Mutating a minibinder against an Aha1-like domain

The target is the Activator of Hsp90 ATPase homologue 1/2-like C-terminal domain-containing protein from an Acidimicrobiia bacterium.

Target sequence: MDEYGNVSWKEDRATVHFERWIDAAIDAVWEAISTDDGLEKWLAPAKVNLVPNGEVNVDFGEEGLAGGAIIELVPGQVLEYNWGFPGEPDSILRIELEAHSGGGTTLRLDHSLVPADQAVGYGAGWHAHIDQLVEVVTGRDVSDWYERFSELLPHYKGAA

Starting binder sequence: PSELLRELLDAIDRGASREEIEELMDRMADAGVELSDEEIADIKRRLADYAKRREVLYQRLVVKLYQLFGIR

Here is the predicted structure of the unmutated complex.
């Protein structure tokens, strides 16, 4: 069964939220979300300056750079940064990791201040990318983002 | 299929701009065109080829497709 995220709306903004248990060590999940090589495997080519007041930039090629300034960094646990992208107002991406007492890692992802008309797309889009993240860190074949996004979109459209 | 649907499919296959494709979708919606699940799936397949590594473009177009013609 798919572990769907929640989308909540407040006027013209929304928050997309995911919580996932991942059968991988927290250090492996942290590397996947916080390094150039890690992000490239499940999201897109990226440049990460992982320091206070650093930046995360995710390169969608011709479409432009996503990301921005780091807002909060707790090494191994919390990475929060601005999510800018051409044609959209600024939003905020926060990822929190917690080592599970029974093994593995709980990942919480929050994308807040998302424009309301983008929330369904970001919901399905992050779901598909998080599936890829899980596959990367657990050593499985990585699914096709386009195929997964298309499969997932009806759920997020119907939840809206 | 309606003439507007054929125009949309042709525009996608020709690699028309995002704006032209969206305008055709708007014209179809304004004309009251309804799409079957099979027609939506066909449009999605063509959009996937059209978008090719332009993830944000694909996302925006498929969301618009569902907004205008999607799940009933």
């Amino acid at each position: 069964m798919d572990e769907y995220g929640n989308v909540s709306w407040k006027e013209d903004r929304a928050t997309v939220h995911f919580e996932r248990w991942i059968d991988a060590a927290i250090d492996a999940v942290w590397e996947a979300i916080s390094t150039d090589d890690g992000l490239e495997k499940w999201l897109a080519p990226a440049k990460v300056n992982l320091v206070p007041n650093g930046e995360v930039n995710v390169d969608f090629g011709e479409e432009g750079l996503a990301g921005g300034a780091i807002i909060e960094l707790v090494p191994g646990q919390v990475l929060e940064y601005n999510w800018g992208f051409p044609g959209e107002p600024d939003s905020i991406l926060r990822i929190e990791l917690e080592a599970h007492s029974g093994g593995g890692t709980t990942l919480r992802l929050d994308h807040s201040l998302v424009p309301a008309d983008q929330a369904v797309g970001y919901g399905a889009g992050w779901h598909a990318h998080i599936d890829q993240l899980v596959e990367v860190v657990t050593g499985r074949d990585v699914s096709d983002w386009y195929e997964r996004f298309s499969e997932l979109l009806p759920h997020y459209k119907g939840a809206a | 299929p309606s003439e507007l649907l054929r125009e949309l499919l042709d525009a996608i296959d020709r690699g028309a701009s995002r704006e032209e494709i969206e305008e055709l979708m708007d014209r179809m919606a304004d004309a009251g065109v309804e799409l079957s699940d099979e027609e939506i799936a066909d449009i999605k397949r063509r959009l996937a080829d059209y978008a090719k590594r332009r993830e944000v473009l694909y996302q925006r177009l498929v969301v618009k497709l569902y907004q205008l013609f999607g799940i009933r």

All structures and changes in binding described here come from computation, not experiment.

1. L57E+Q67T comes out far behind the starting design in the prediction, with no reliable placement on the target. Originally, binder Leu57 hydrogen-bonds through its backbone to target Glu63, while binder Gln67 only grazes target Lys157. A new carboxylate near Glu63 may be repelled, although the effects of the two mutations cannot be separated.

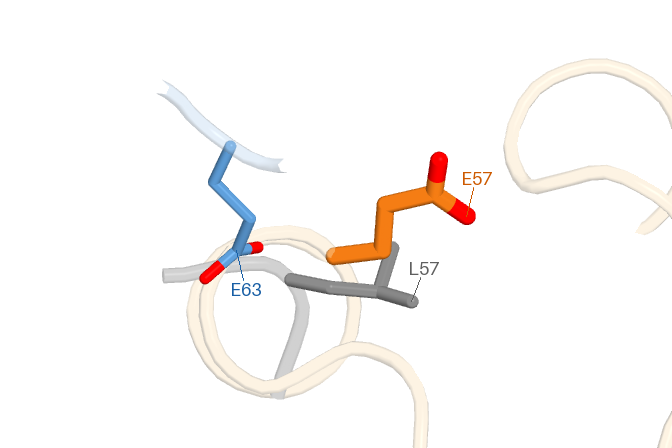
L57E laid onto the earlier pose, with the old side chain in gray, the new one in orange and target Glu63 in blue. Only one of the repeated predictions is pictured each time, with dashes for its possible hydrogen bonds; the discussion ignores those that don't recur across predictions.

2. E55R+L57R is strongly disfavored by the calculation and yields no dependable complex. In the starting design, binder Glu55 hydrogen-bonds to target His129 and rests against Trp145, while its backbone bonds to target Glu63 and Tyr146. Arginine is longer and oppositely charged, so it may fit this niche poorly, though the mutation at 57 could also be responsible.

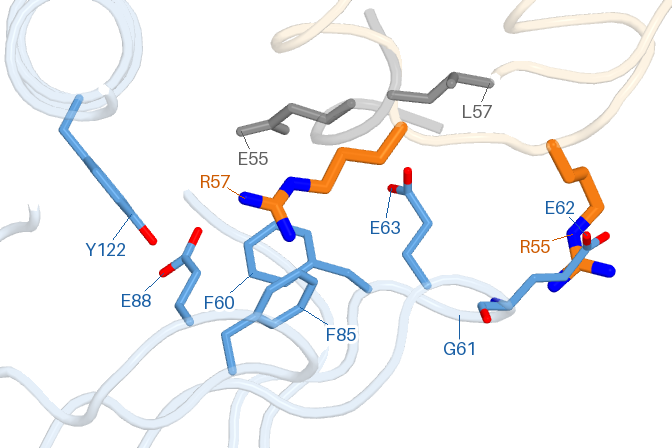
E55R+L57R laid onto the earlier pose, near target Phe60, Glu62, Glu63, Phe85 and Glu88.

3. A51S makes predicted binding much weaker, and the binder's position becomes uncertain. Binder Ala51, in the third helix, makes only glancing contact with target Tyr146. Serine is a poorer helix former than alanine, but the contacts do not explain so large an effect.

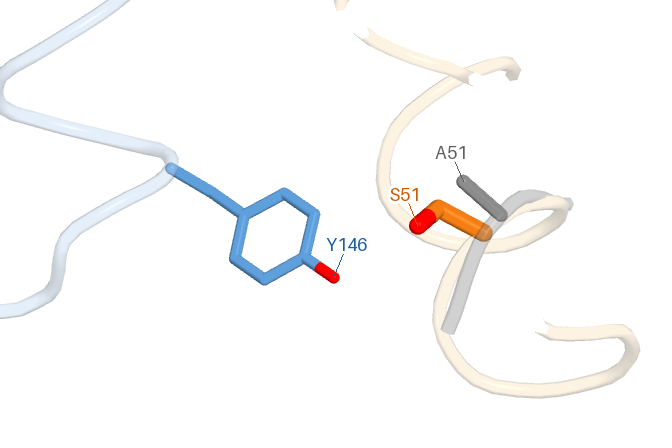
A51S overlaid on the earlier pose beside target Tyr146.

4. R54Q+V56E is predicted to be very harmful, leaving no trustworthy bound structure. In the starting design, binder Arg54 lies against target Glu63, and binder Val56 sits among target Phe60, Glu63 and Phe85. The pair removes a positive charge and adds a negative one beside an acidic residue and aromatic rings, probably a poor match for both.

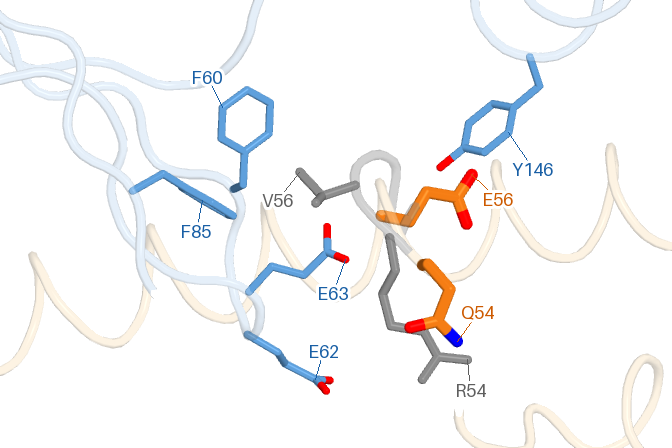
R54Q+V56E overlaid on the earlier pose, with target Phe60, Glu62, Glu63, Phe85 and Tyr146.

5. Q59R is expected to be a much weaker binder than the starting design. Binder Gln59 fits against target Gly121 and Phe149, and a longer, charged side chain may be hard to accommodate there in this sequence. The variant cannot be placed with confidence, so the cause is unclear.

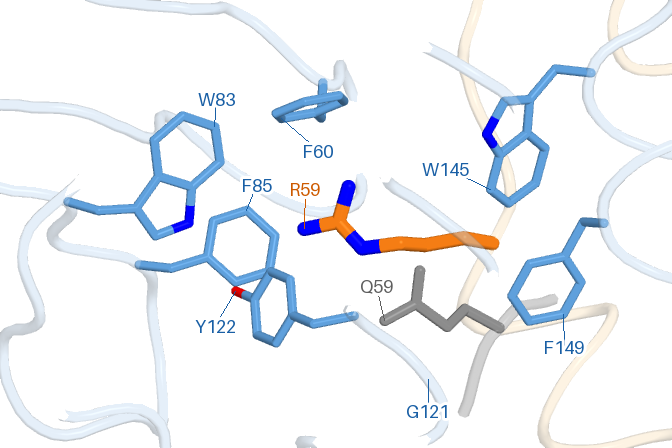
Q59R among target residues including Phe85, Gly121, Tyr122 and Phe149.

6. L57R+Q67E falls far behind in the prediction and has no well-defined binding mode, so the starting design remains the current lead. Binder Leu57 contacts target Glu63 through its backbone, and binder Gln67 hardly reaches target Lys157. Both new charges look complementary to these neighbors, but proximity does not guarantee a salt bridge.

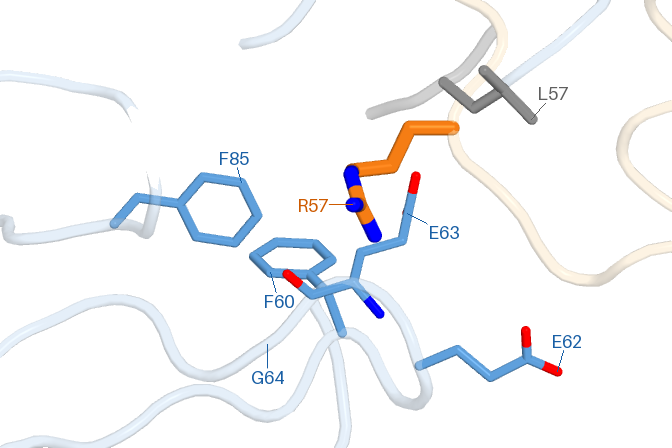
L57R laid onto the earlier pose, near target Phe60, Glu62, Glu63 and Phe85.

7. V56F+Q59R comes out ahead in the prediction and becomes the current lead. Binder Phe56 keeps valine's contacts with target Phe60 and Phe85 and its backbone bond to Glu63, and also reaches target Tyr122. Binder Arg59 still lies against target Gly121 and Phe149, adding a salt bridge to Glu88, a hydrogen bond to Gln118 and contact with Tyr122. Since Q59R alone is strongly disfavored, the larger ring at 56 may seat the helix so that arginine can reach these partners.

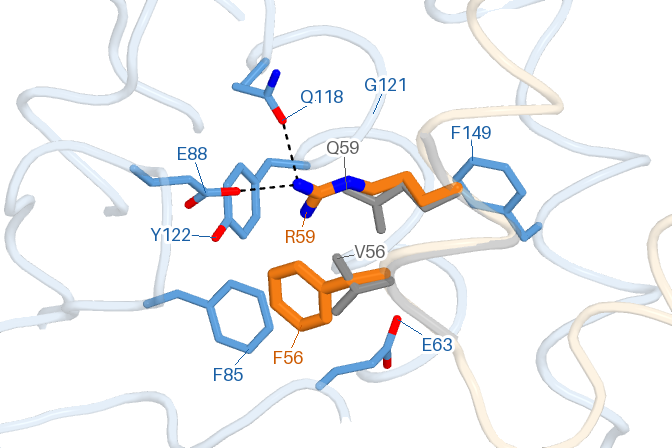
V56F+Q59R with target Phe85, Glu88, Gln118, Tyr122 and Phe149.

8. Y58Q weakens predicted binding relative to the current lead. Binder Tyr58 nestles among target Trp145, Tyr146 and Phe149, whereas glutamine only brushes Tyr146, and the binder adopts a different pose. This aromatic cluster appears to need a broad ring to hold the binder in place.

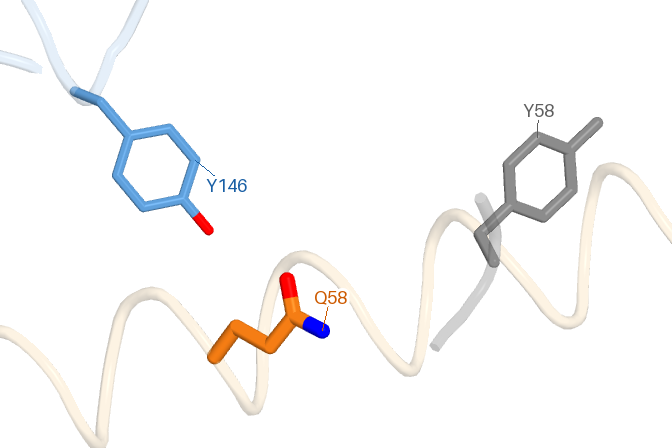
Y58Q beside target Tyr146, with the old binder laid onto the new pose.

9. E55N+F56K is heavily disfavored by the calculation, and no credible complex emerges. Asparagine at binder position 55 may be too short to reach target His129. Lysine at 56 puts a charge where a ring met target Phe60, Phe85 and Tyr122, and burying a charge is generally costly. Either mutation could account for the loss.

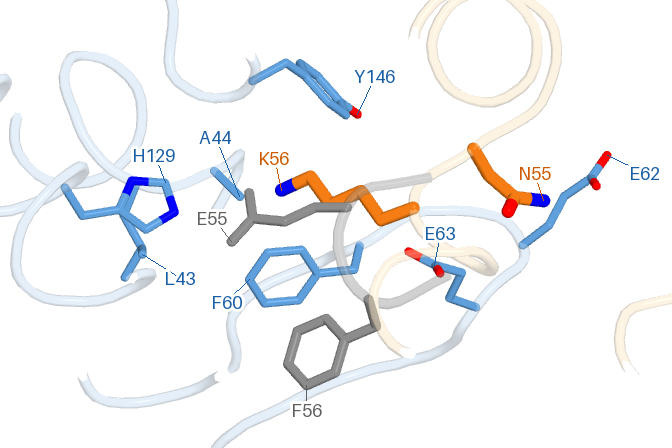
E55N+F56K laid onto the earlier pose, with target Phe60, Glu63, His129 and Tyr146.

10. E55W+R59M is predicted to be harmful. Binder Trp55 lies against target Phe60, His129 and Trp145 but loses the hydrogen bonds to His129 and Tyr146. Binder Met59 retains target Gly121 and Phe149 while giving up Glu88, Gln118 and Tyr122. Nonpolar bulk apparently does not make up for the polar interactions this pair removes.

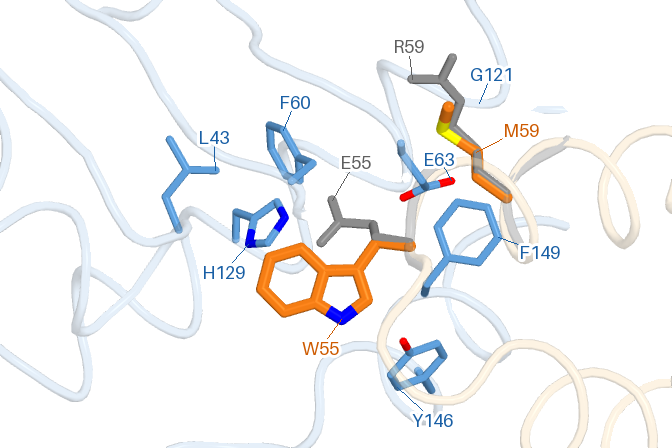
E55W+R59M with target Phe60, Gly121, His129, Tyr146 and Phe149.

11. R53G makes predicted binding much stronger and is carried forward in the current lead. Binder residue 53, in the loop before the fourth helix, bonds to target Tyr146 through its backbone both before and after. New packing appears elsewhere, between binder Lys44 and target Ser150 and between binder Glu55 and target Tyr146. Glycine allows backbone angles that strain other residues, so it may let the loop and its flanking helices settle more comfortably.

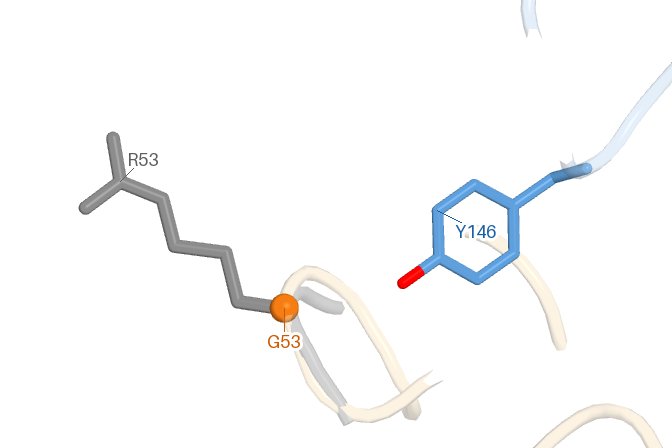
R53G next to target Tyr146.

12. K44A+K52R is strongly favored by the calculation, and both mutations join the current lead. Where binder Lys52 only skimmed target Tyr146, Arg52 rests against it and forms a salt bridge with target Asp144. Binder Ala44 gives up lysine's hydrogen bond and packing with target Ser150, but binder Ala48 now meets Tyr146, and binder Tyr58 hydrogen-bonds to that residue's backbone. The pair seems to improve the fit around Tyr146, though neither mutation can be credited alone.

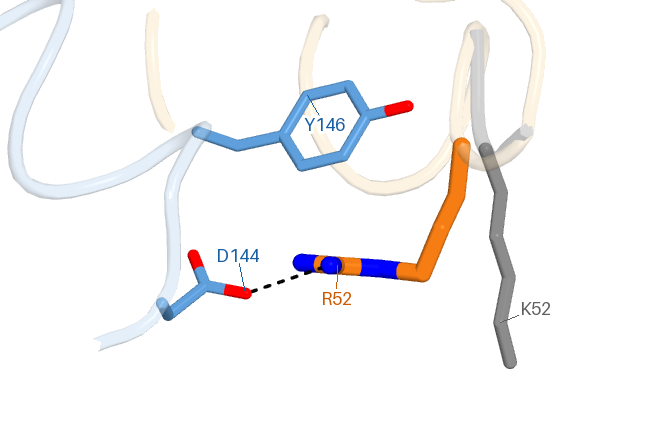
K52R with target Asp144 and Tyr146.

13. A44N+R72Q comes out behind in the prediction. Binder Asn44, like alanine, scarcely contacts target Ser150, and binder Gln72 removes a positive charge near target Lys157. Any relief of repulsion seems outweighed elsewhere, as binder Tyr58 loses its bond to the backbone of target Tyr146 and binder Tyr66 loses its packing against target Pro154.

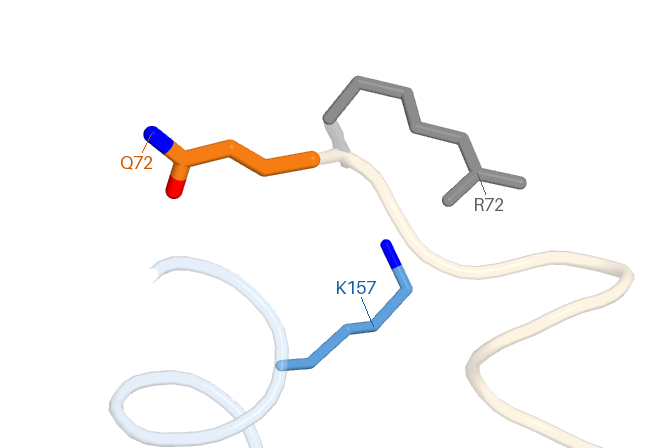
R72Q beside target Lys157.

14. A48P+R59Y is expected to be a far weaker binder than the current lead. Binder Pro48 still contacts target Tyr146, but proline lacks a backbone NH and may distort the third helix. Binder Tyr59 keeps only target Gly121 and Phe149 of arginine's partners, and binder Tyr66 shifts from target Pro154 to Lys157. Both mutations plausibly contribute.

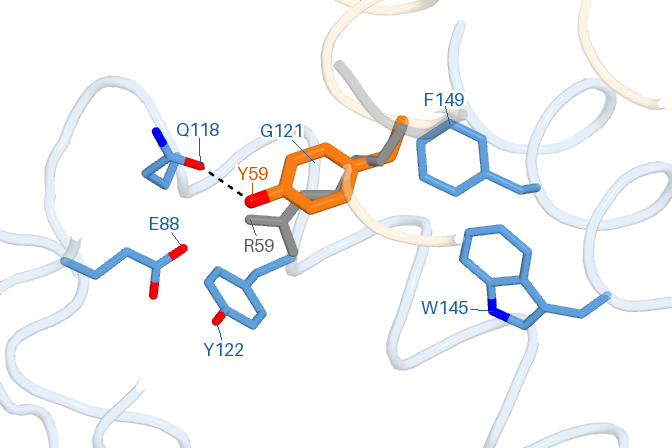
R59Y with target Glu88, Gln118, Gly121, Tyr122 and Phe149.

15. Q67S is predicted to be harmless but brings no gain, so the current lead keeps Gln67. Both glutamine and serine make only marginal contact with target Lys157, which suggests that this side chain contributes little to the interface.

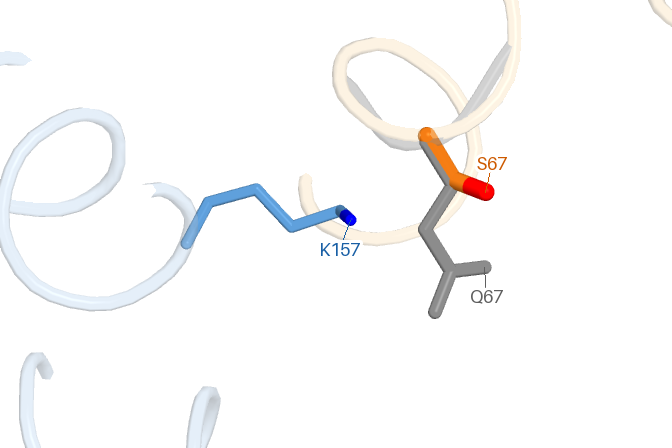
Q67S beside target Lys157.

16. E55D is disfavored by the calculation. Binder Asp55 keeps the backbone bond to target Glu63 and the contact with Trp145, and it hydrogen-bonds to target Tyr146, but it no longer reaches target His129 or Phe60. With the charge unchanged, the likely cause is a side chain that is one methylene group too short.

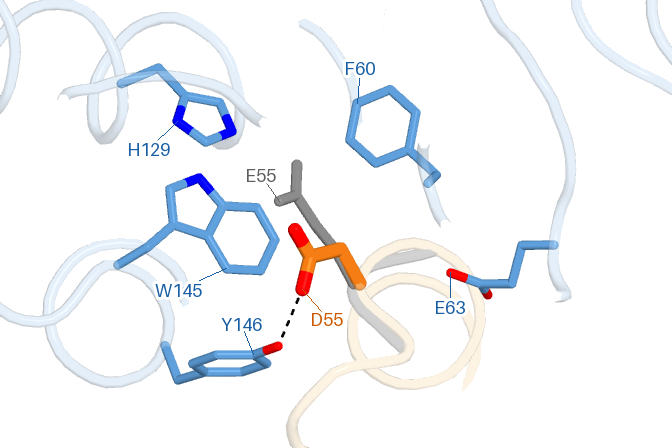
E55D among target Phe60, Glu63, His129, Trp145 and Tyr146.

17. R72Q leaves predicted binding about the same and is not adopted. Binder Arg72 sits near the like charge of target Lys157, yet a neutral glutamine gains nothing evident, perhaps because a chain end can easily move away. By comparison, the loss in variant 13 probably stems from A44N.

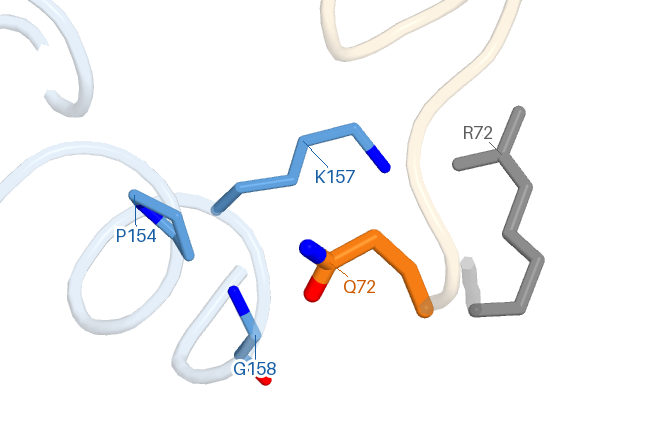
R72Q near target Pro154, Lys157 and Gly158.

18. R59Y on its own gives weaker predicted binding. Binder Tyr59 covers target Gly121 and Phe149 but lacks arginine's interactions with Glu88, Gln118 and Tyr122. Packing is also lost between binder Glu55 and target His129 and between binder Phe56 and target Tyr122. The setback is smaller than in variant 14, implying that A48P adds a cost of its own.

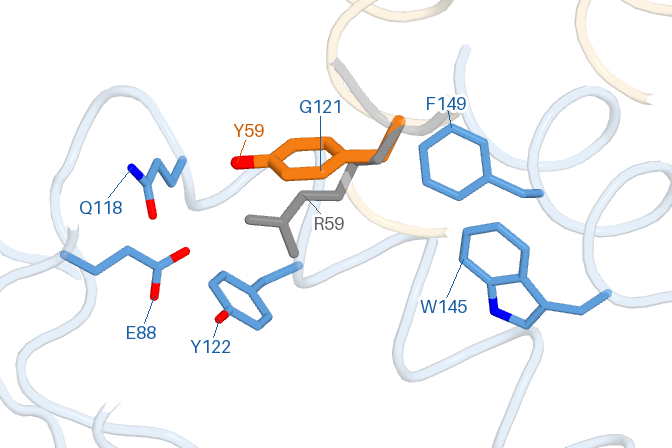
R59Y surrounded by target Glu88, Gln118, Gly121, Tyr122, Trp145 and Phe149.

19. A44K+F56A lands far behind the current lead in the prediction. Binder Lys44 regains its hydrogen bond to target Ser150, but binder Ala48 loses its packing on target Tyr146 and binder Tyr58 its hydrogen bond there. Binder Ala56 keeps the backbone bond to target Glu63 yet packs only against Phe85, and binder Arg59 lets go of target Gln118. An underfilled aromatic pocket is a likely cause, though the lysine may share responsibility.

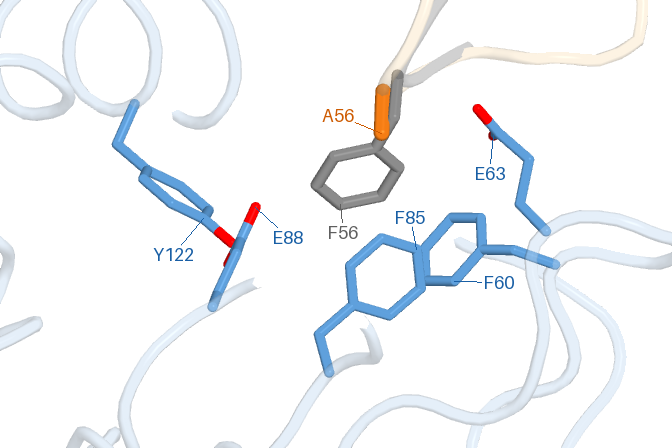
F56A with target Phe60, Glu63, Phe85, Glu88 and Tyr122.

The best design overall is variant 12, which carries K44A+K52R+R53G+V56F+Q59R. Its interface is modelled with confidence, and it is expected to be a much stronger binder than the starting design.

Final binder sequence: PSELLRELLDAIDRGASREEIEELMDRMADAGVELSDEEIADIARRLADYARGREFLYRRLVVKLYQLFGIR

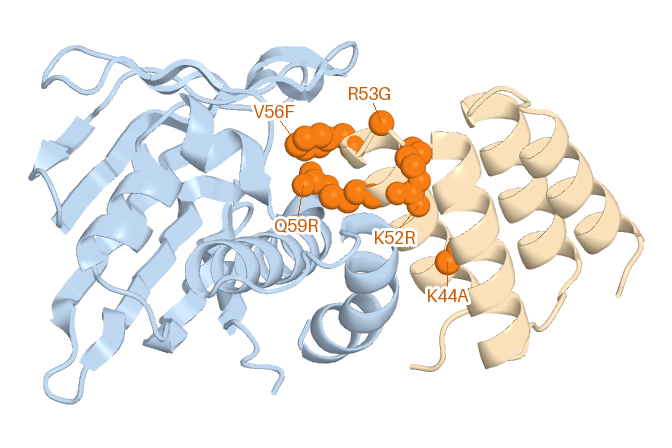
The whole final complex, with the target in pale blue, the binder in pale orange and the side chains that differ from the start as orange spheres.

Against this target, the predictions favor an interface carried by the binder's fourth helix and the loop before it. The backbone of binder residues 55 to 57 bonds to target Glu63, and position 55 is best served by a glutamate, long enough to reach target His129. Aromatic rings are favored at 56, against target Phe60, Phe85 and Tyr122, and at 58, against target Trp145, Tyr146 and Phe149. Arginine at 59 engages target Glu88 and Gln118, but is favored only alongside binder Phe56. Binder Val62, Val63 and Tyr66, never varied here, cover the nonpolar patch around target Leu153.

Ahead of that helix, the calculation prefers glycine at binder position 53 and an arginine at 52 facing target Asp144, together with small alanines at 44, 48 and 51. Positions 67 and 72 tolerate the single mutations tried, without benefit. The predictions argue against shrinking the aromatic anchors, shortening binder Glu55, replacing binder Arg59 with an uncharged residue or putting proline at 48. Every variant with a charge at 56 or 57 is also strongly disfavored, although each carries a second mutation.